# A nanobody against the bacterial protein XisI

Target, XisI: MEKIDKYSQIIQAILTKYGNYKPKREENKNSLIFDTFNHHYQLIRVGWNNLNRVYHSVMRFDIKNCKIWIQQNMTDVDLAQEILEMGVSKEDIMLGLQPPYKRPYTGYGVA

Starting nanobody: QVQLQESGGGLVQAGGSLRLSCAASGRIDNALLMGWFRQAPGTEREFVAAIIVMFGSPYYADSVKGRFTISIDKAKNTVYLQMNSLKPEDTAVYYCAAYVFGRTGRLYRYWGQGTQVTVSS

Here is the predicted structure of the unmutated complex.
Amino acid sequence: MEKIDKYSQIIQAILTKYGNYKPKREENKNSLIFDTFNHHYQLIRVGWNNLNRVYHSVMRFDIKNCKIWIQQNMTDVDLAQEILEMGVSKEDIMLGLQPPYKRPYTGYGVA
Amino acid sequence: QVQLQESGGGLVQAGGSLRLSCAASGRIDNALLMGWFRQAPGTEREFVAAIIVMFGSPYYADSVKGRFTISIDKAKNTVYLQMNSLKPEDTAVYYCAAYVFGRTGRLYRYWGQGTQVTVSS
Repeated sequence: MEKIDKYSQIIQAILTKYGNYKPKREENKNSLIFDTFNHHYQLIRVGWNNLNRVYHSVMRFDIKNCKIWIQQNMTDVDLAQEILEMGVSKEDIMLGLQPPYKRPYTGYGVA
Repeated sequence: QVQLQESGGGLVQAGGSLRLSCAASGRIDNALLMGWFRQAPGTEREFVAAIIVMFGSPYYADSVKGRFTISIDKAKNTVYLQMNSLKPEDTAVYYCAAYVFGRTGRLYRYWGQGTQVTVSS
């Protein structure tokens, strides 16, 4: 199995399982958006909290240059650690939420 | 809650084969990943093989590719590791692992107790 295909399947499995968790408010919905051609993967939440619009990415991953980019995480889950424990090397896990100058100090990928 | 029970370890000569089994006592249809890790004395636990349960897709550490095959029988809640062409450097305690989402959406990792594999030269 190609490295990119492995990473894509891991990301899709993670997002599918987190997407099955139902929001506390029934008017909110989790939706999965998988672009397997360009390797953009996200879980979005859509709905309303009273008069406030809910529309945002809960989790977003990209695959770029054979690396997994964690681009958004609005949860308290350590997504990098979960991916690492599945046998993905630290060098292939990019912390997209960290500015580039901080990444060398994280122990994860830098480019 | 998932409990994992390994079996099939033992002593084998180099070039031989063993088949490890890991029976799960809970449902694994909520599992993200089922797999095997190993630890030799004086080393860190290292990844060996796993299956991405949603797709049935196996993947392997480079050191075992072509020699080991992982498979899953969902009806029996069991994952297998077929180990062929065994080498003395494969000697280790082999641990089954399961990464399972609980009802809160949180990912939990479960380990078995381990089974010893010893490969003599």

The site on XisI comprises a helical stretch from Lys6 to Tyr18, helical Glu82, Glu85 and Met86, and loop residues Met1, Tyr21, Asp76, Val77 and Gly87. Numbering runs sequentially along each chain and follows no antibody scheme.

All structures and outcomes here come from computation, and none has been measured. Each mutant is built on and compared with the template, the best design so far. Edits are always to the nanobody.

## CDR2 and CDR3 around Glu85 and Met86

Do tyrosine 59 to histidine and glycine 105 to glutamate together make a weaker binder?

Result: Yes, binding is predicted to weaken. In CDR2, Tyr59 packs against the target's Met1, Lys6 and Met86 and hydrogen-bonds to the Met86 backbone, while CDR3's Gly105 only grazes the target's Tyr18 and Tyr21. Histidine may be too short to replace tyrosine, but the mutant has no reliable pose and either edit could be responsible.

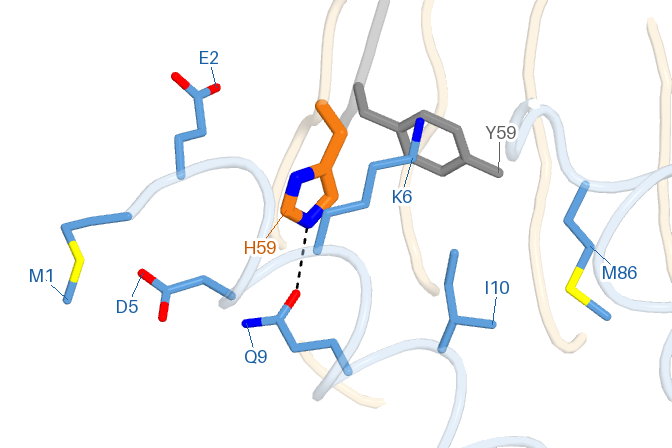
Tyrosine 59 to histidine near target Met1, Lys6 and Met86, with the old side chain gray, the new one orange and target residues blue. Throughout, dashed lines are the polar contacts of just the one model drawn; the text goes by what most predictions agree on, which may be fewer bonds.

Does arginine 109 to asparagine lose or gain affinity?

Result: It loses predicted affinity. Arg109 in CDR3 lies against the target's Glu85 and forms a salt bridge with it. Short, neutral asparagine cannot supply that charge pairing, which may be why the model finds no dependable pose.

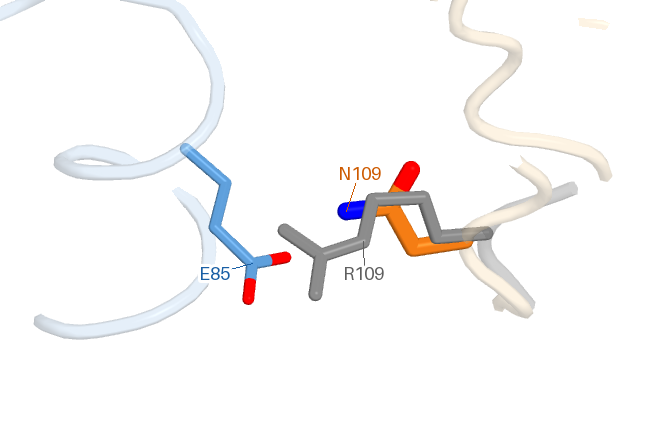
Arginine 109 to asparagine beside target Glu85.

Does the tyrosine 59 to glutamine mutant bind more tightly than the template?

Result: No, modelled binding is much weaker, and the pose is uncertain. Glutamine can form hydrogen bonds, but probably lacks the reach and flat ring with which tyrosine spans the target's Met1, Lys6 and Met86.

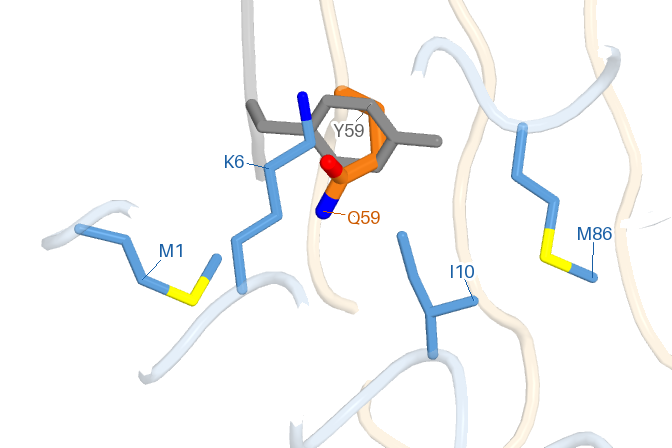
Tyrosine 59 to glutamine among target Met1, Lys6, Ile10 and Met86.

## The CDR3 rim and the CDR2 face

Would threonine 104 to aspartate leave binding unaffected?

Result: No, predicted binding rises sharply, and this mutant becomes the template. Both side chains merely brush the target's Tyr21 from CDR3, and the binder's Tyr59 stops packing on Met86, so contacts do not explain the gain. Negative charge might suit the target's nearby sequence, which includes Lys22, Lys24 and Arg25.

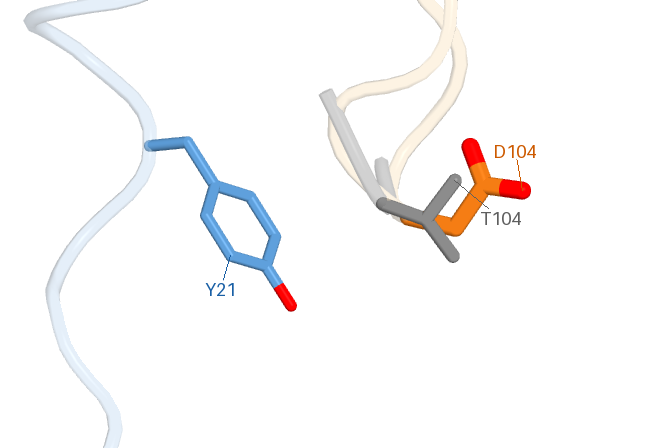
Threonine 104 to aspartate near target Tyr21.

Should isoleucine 52 to arginine, paired with tyrosine 59 to isoleucine, be a priority to make?

Result: No, computed binding falls steeply. Ile52 in CDR2 rests on the target's Gln9 and Ile10, and Tyr59 now packs on Met1, Lys6 and Ile10. The pair brings charge to a greasy contact and removes the side chain that can bond to the Met86 backbone. Either could explain the lack of a credible pose.

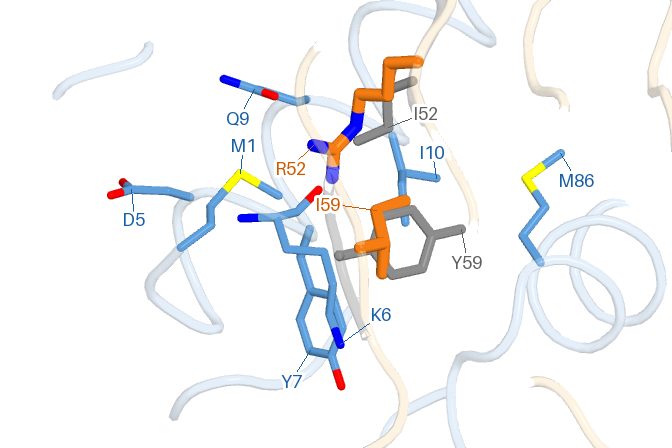
Isoleucine 52 to arginine and tyrosine 59 to isoleucine, laid onto the earlier pose near target Lys6, Gln9, Ile10 and Met86.

Does arginine 103 to aspartate favour binding or disfavour it?

Result: It favours predicted binding, and Asp103 joins Asp104 in the template. This CDR3 position hardly reaches the target's Tyr21 before or after. A preference for negative charge here would fit, though no direct contact demonstrates it.

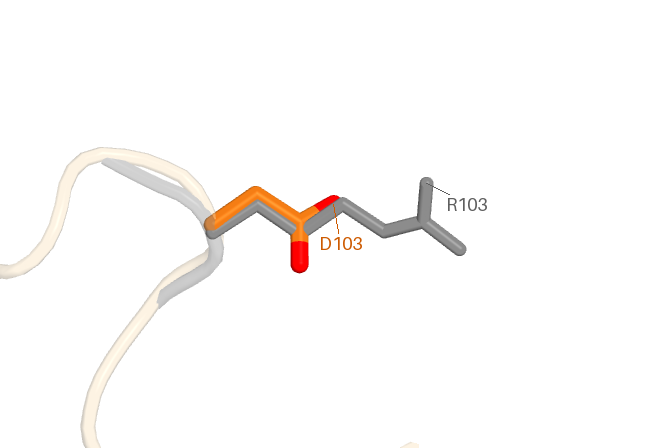
Arginine 103 to aspartate, with no target residue close enough to draw.

Do phenylalanine 55 to serine and aspartate 103 to lysine make a weaker binder?

Result: Yes, far weaker in the prediction, with no trustworthy pose. Phe55 in CDR2 covers the target's Gln9 and Gln12, a surface serine is probably too small to cover. Lysine also restores positive charge at 103, so the two effects cannot be separated.

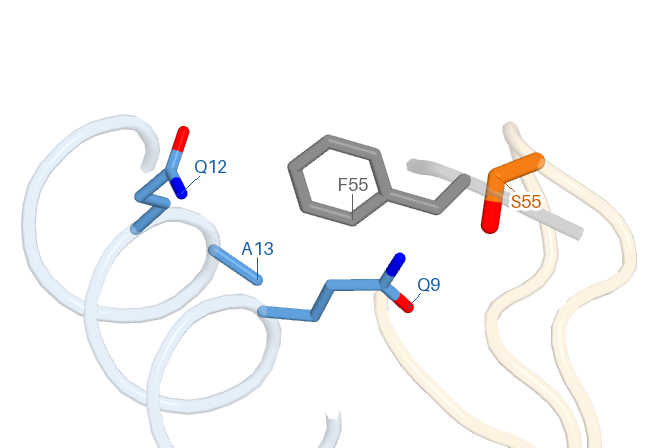
Phenylalanine 55 to serine, laid onto the earlier pose by target Gln9, Gln12 and Ala13.

Does tyrosine 59 to threonine lose or gain affinity?

Result: It loses a great deal of predicted affinity, and its placement is unresolved. Tyr59 here packs on the target's Lys6 and Ile10 and bonds to the Met86 backbone. Threonine keeps a hydroxyl, but presumably on too short a side chain.

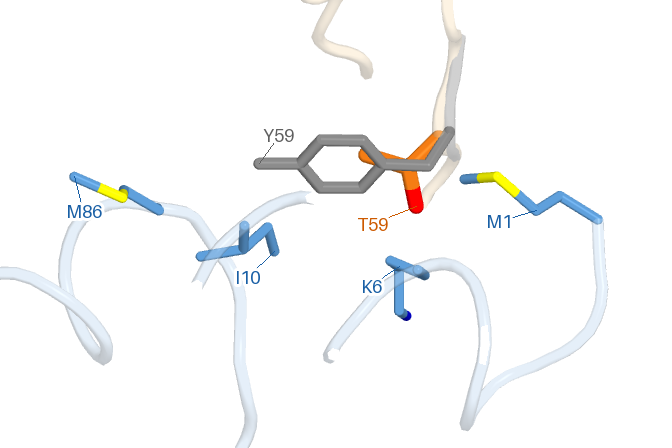
Tyrosine 59 to threonine, laid onto the earlier pose near target Lys6, Ile10 and Met86.

Does a mutant with proline 58 to histidine and tyrosine 99 to tryptophan bind more tightly?

Result: No, it is expected to bind much more weakly. In CDR2, position 58 loses its faint touch on the target's Met1. In CDR3, Trp99 packs on Glu85 and Met86 but lacks Tyr99's hydrogen bond to the Glu85 backbone, while the binder's Phe101 gains contact with Tyr21. The missing bond or an altered CDR2 shape could outweigh the added packing.

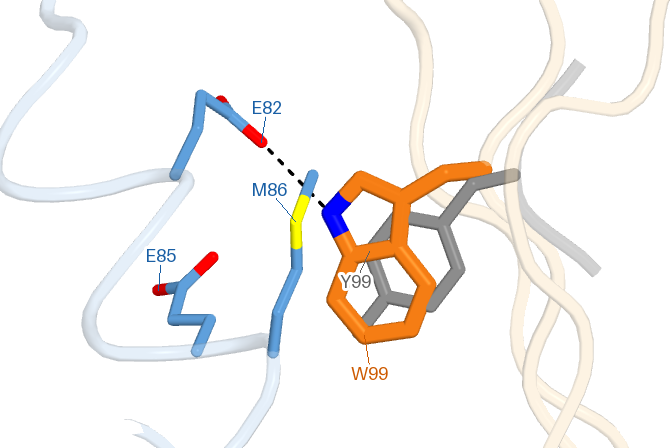
Tyrosine 99 to tryptophan beside target Glu82, Glu85 and Met86.

Would tyrosine 59 to phenylalanine with phenylalanine 101 to leucine leave binding unaffected?

Result: No, modelled binding drops sharply. Lacking the hydroxyl, Phe59 keeps the target's Lys6 but loses Ile10 and the Met86 bond. Leu101 in CDR3 still meets Lys17 and Tyr18, and the binder's Gly105 backbone gains a bond to Tyr18. However, the binder's Leu32 leaves Ile14, framework Phe47 leaves Gly87, and Tyr99 loses its Glu85 bond. Neither edit can be singled out here.

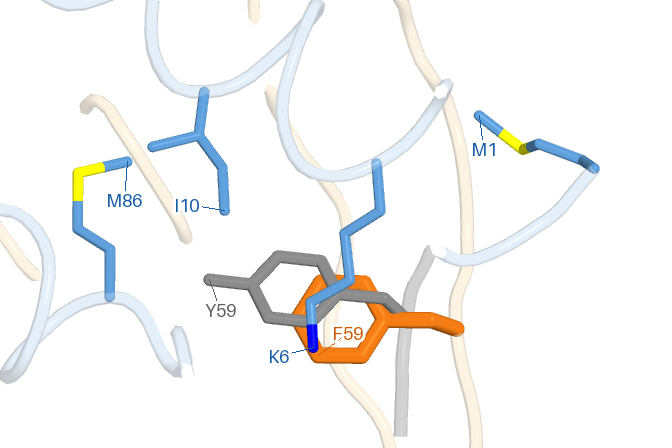
Tyrosine 59 to phenylalanine near target Lys6, Ile10 and Met86.

Is isoleucine 52 to glutamine worth prioritizing?

Result: No, predicted binding falls a long way, without a settled pose. Like arginine, glutamine puts a polar group where isoleucine meets the target's Gln9 and Ile10, suggesting that this spot needs a hydrophobic side chain.

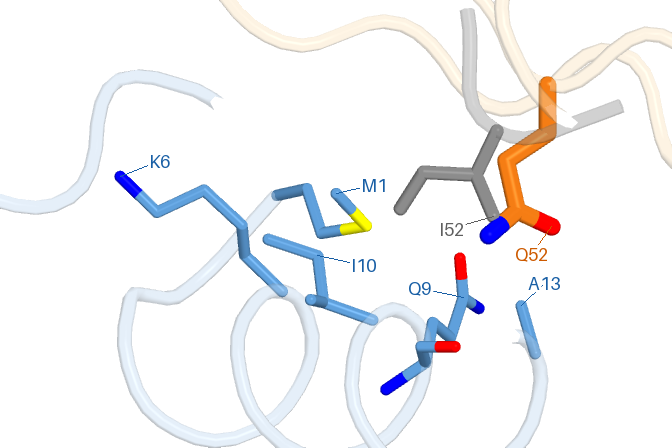
Isoleucine 52 to glutamine, laid onto the earlier pose against target Gln9 and Ile10.

## CDR1 and CDR3 across the helices and loops

Does leucine 32 to threonine favour binding or disfavour it?

Result: It strongly disfavours computed binding, and the pose becomes doubtful. Leu32 in CDR1 nestles among the target's Ala13, Ile14 and Met86. Smaller, more polar threonine probably underfills this hydrophobic patch.

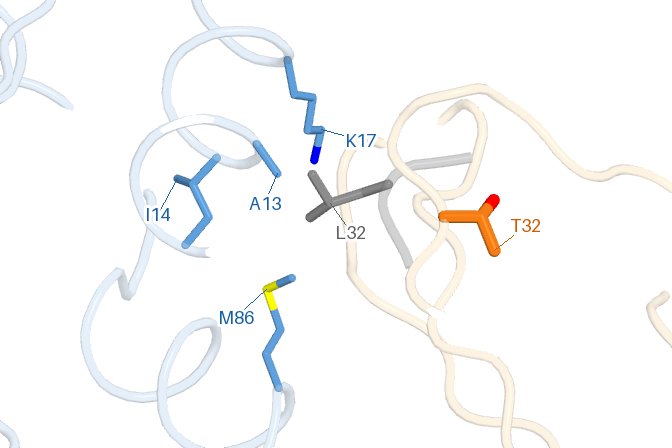
Leucine 32 to threonine among target Ala13, Ile14, Lys17 and Met86.

Does aspartate 104 to serine make a weaker binder?

Result: Yes, a much weaker one is predicted. The slight touch on the target's Tyr21 fades, and the binder's Tyr59 comes off Ile10. These shifts seem small for such a loss, but with serine and threonine both trailing aspartate, its charge likely matters.

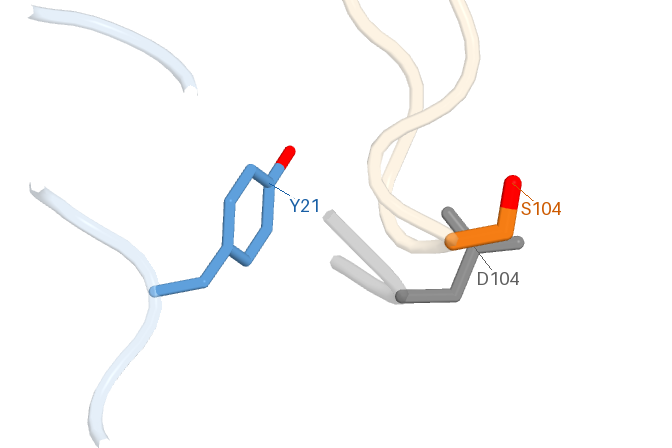
Aspartate 104 to serine near target Tyr21.

Does phenylalanine 101 to leucine, on its own, lose or gain affinity?

Result: It loses predicted affinity heavily. Phe101 packs on the target's Lys17 and Tyr18, whereas leucine keeps Lys17 and trades Tyr18 for Tyr21. The binder's Asn30 backbone and Leu32 both gain contact with Lys17, to no net benefit. Branched leucine may fit poorly here.

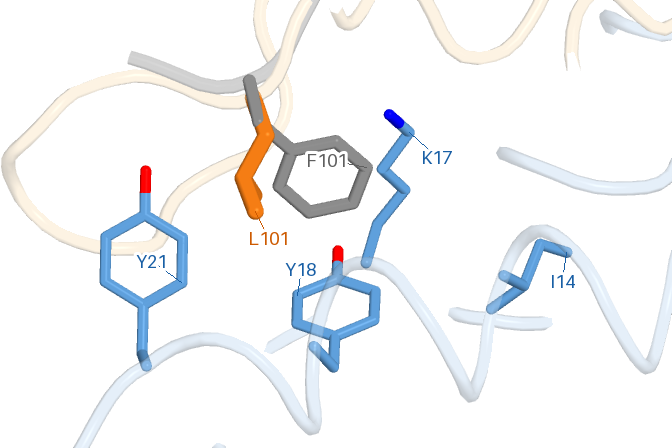
Phenylalanine 101 to leucine near target Lys17, Tyr18 and Tyr21.

Does the leucine 107 to alanine mutant bind more tightly?

Result: No, modelled binding is weaker. Leu107 in CDR3 packs on the target's Glu82, which alanine scarcely reaches. The binder's Tyr99 gains Glu82 but loses its Glu85 bond, Asn30 and Leu32 gain Lys17, and Leu32 and Tyr59 lose Ile14 and Ile10 respectively. Leucine's bulk may steady the wider interface.

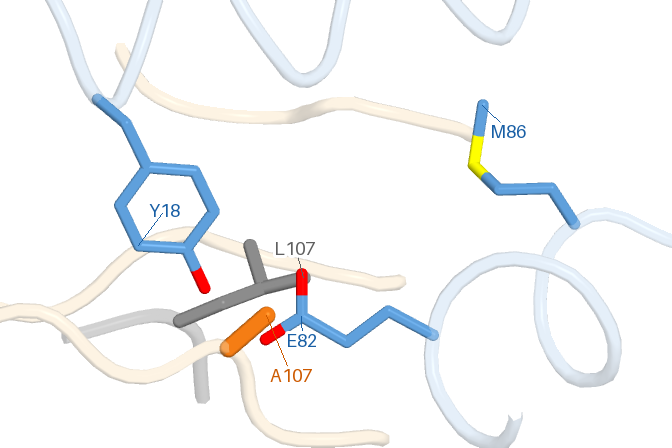
Leucine 107 to alanine near target Tyr18, Glu82 and Met86.

Would leucine 32 to asparagine with leucine 107 to glutamine leave binding unaffected?

Result: No, predicted binding drops greatly. Asn32 meets the target's Ala13 and Lys17 but gives up Ile14 and Met86, while Gln107 swaps packing on Glu82 for a hydrogen bond. The binder's Phe47 and Tyr59 also lose Gly87 and Ile10 respectively. The new bond apparently cannot repay the lost packing, though each edit's share is unknown.

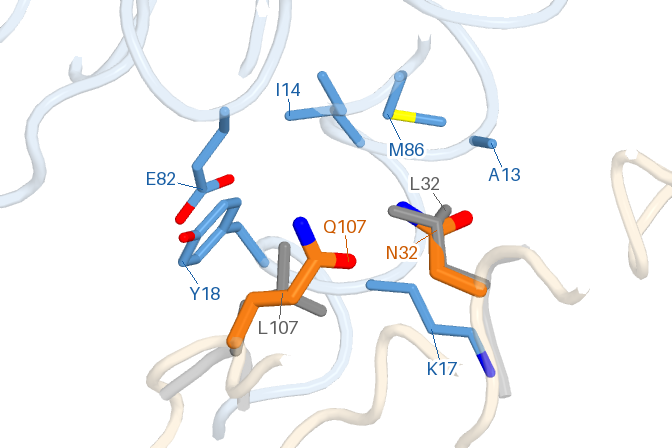
Leucine 32 to asparagine and leucine 107 to glutamine near target Ala13, Ile14, Lys17, Glu82 and Met86.

Does arginine 106 to alanine deserve priority?

Result: No, expected binding falls sharply. Arg106 in CDR3 forms a salt bridge with the target's Asp76, whereas alanine makes no lasting contact. Despite the gains from aspartates nearby, this positive charge appears valuable, presumably because it has a partner.

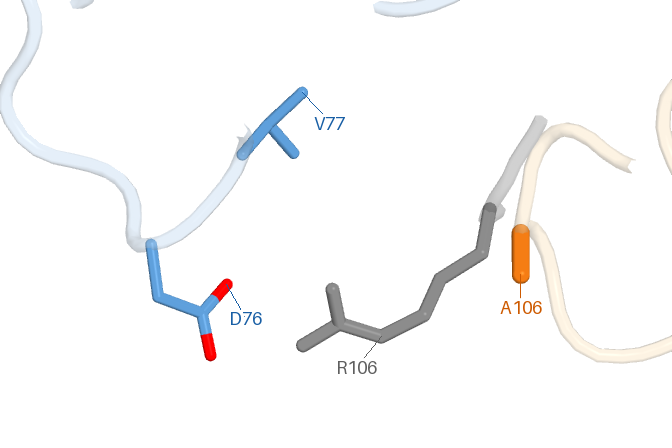
Arginine 106 to alanine by target Asp76 and Val77.

Do methionine 34 to valine and phenylalanine 101 to methionine favour binding or disfavour it?

Result: They favour predicted binding, and both enter the template. Position 34 in CDR1 has no stable target contact either way. Met101 keeps the target's Lys17 and Tyr18, perhaps because an unbranched chain adapts better than leucine. The binder's Asn30 backbone and Leu32 gain Lys17, but they also do so with leucine at 101, so that alone is no explanation. Neither edit can be credited separately.

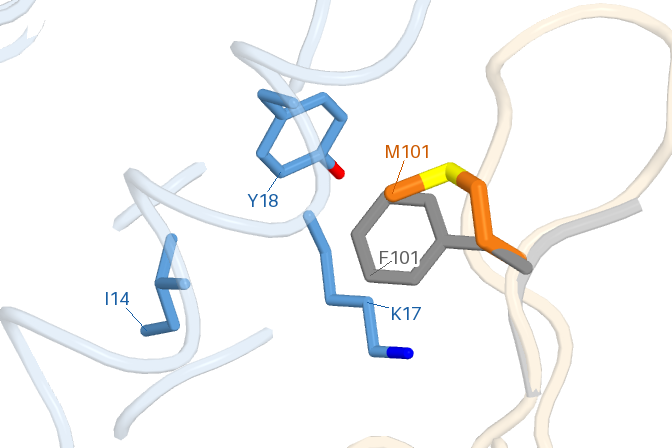
Phenylalanine 101 to methionine near target Ile14, Lys17 and Tyr18.

On this template, does leucine 32 to threonine make a weaker binder?

Result: Yes, far weaker by prediction. Leu32 now packs on the target's Ala13, Ile14, Lys17 and Met86, while threonine only skims Lys17. Again the patch seems to need a larger hydrophobic side chain.

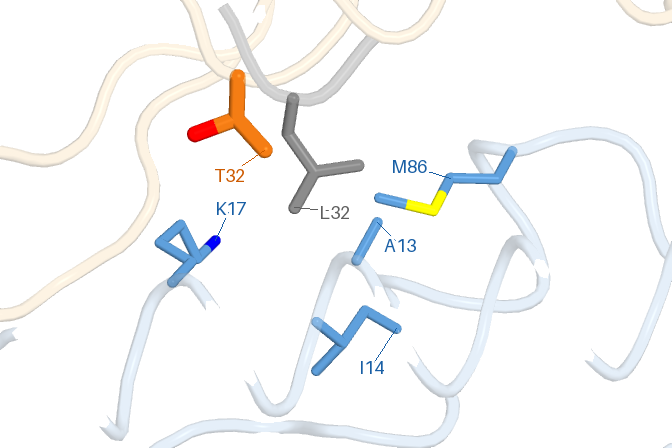
Leucine 32 to threonine beside target Ala13, Ile14, Lys17 and Met86.

## The whole interface

The best design carries methionine 34 to valine, phenylalanine 101 to methionine, arginine 103 to aspartate and threonine 104 to aspartate. Its interface is confidently modelled, and it is predicted to bind far better than the start.

Its sequence: QVQLQESGGGLVQAGGSLRLSCAASGRIDNALLVGWFRQAPGTEREFVAAIIVMFGSPYYADSVKGRFTISIDKAKNTVYLQMNSLKPEDTAVYYCAAYVMGDDGRLYRYWGQGTQVTVSS

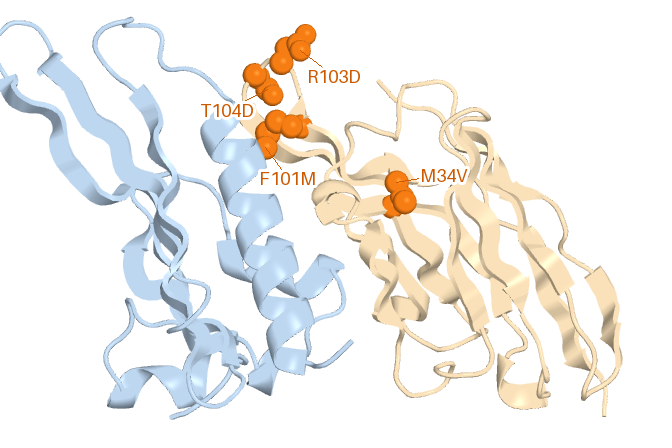
The final complex, with XisI pale blue, the nanobody pale orange and side chains that differ from the start as orange spheres.

The predictions favour hydrophobic binder residues against the target's helices: Leu32 on Ala13, Ile14, Lys17 and Met86, Ile52 on Gln9 and Ile10, and Leu107 on Glu82. Against Lys17 and Tyr18, position 101 suits phenylalanine or, alongside Val34, methionine.

They also favour the binder's Tyr59, which combines packing with a bond to the target's Met86 backbone. Tyr99, bonded to the Glu85 backbone, and Phe55, on Gln9 and Gln12, look worth keeping, although each is only changed in a pair.

For charge, they favour binder arginines at 106 and 109, facing the target's Asp76 and Glu85, and aspartates at 103 and 104 on the rim near Tyr21. The things to avoid are small or polar replacements at the hydrophobic contacts, substitutes for Tyr59, leucine at 101, and removal of the paired arginines or Asp104.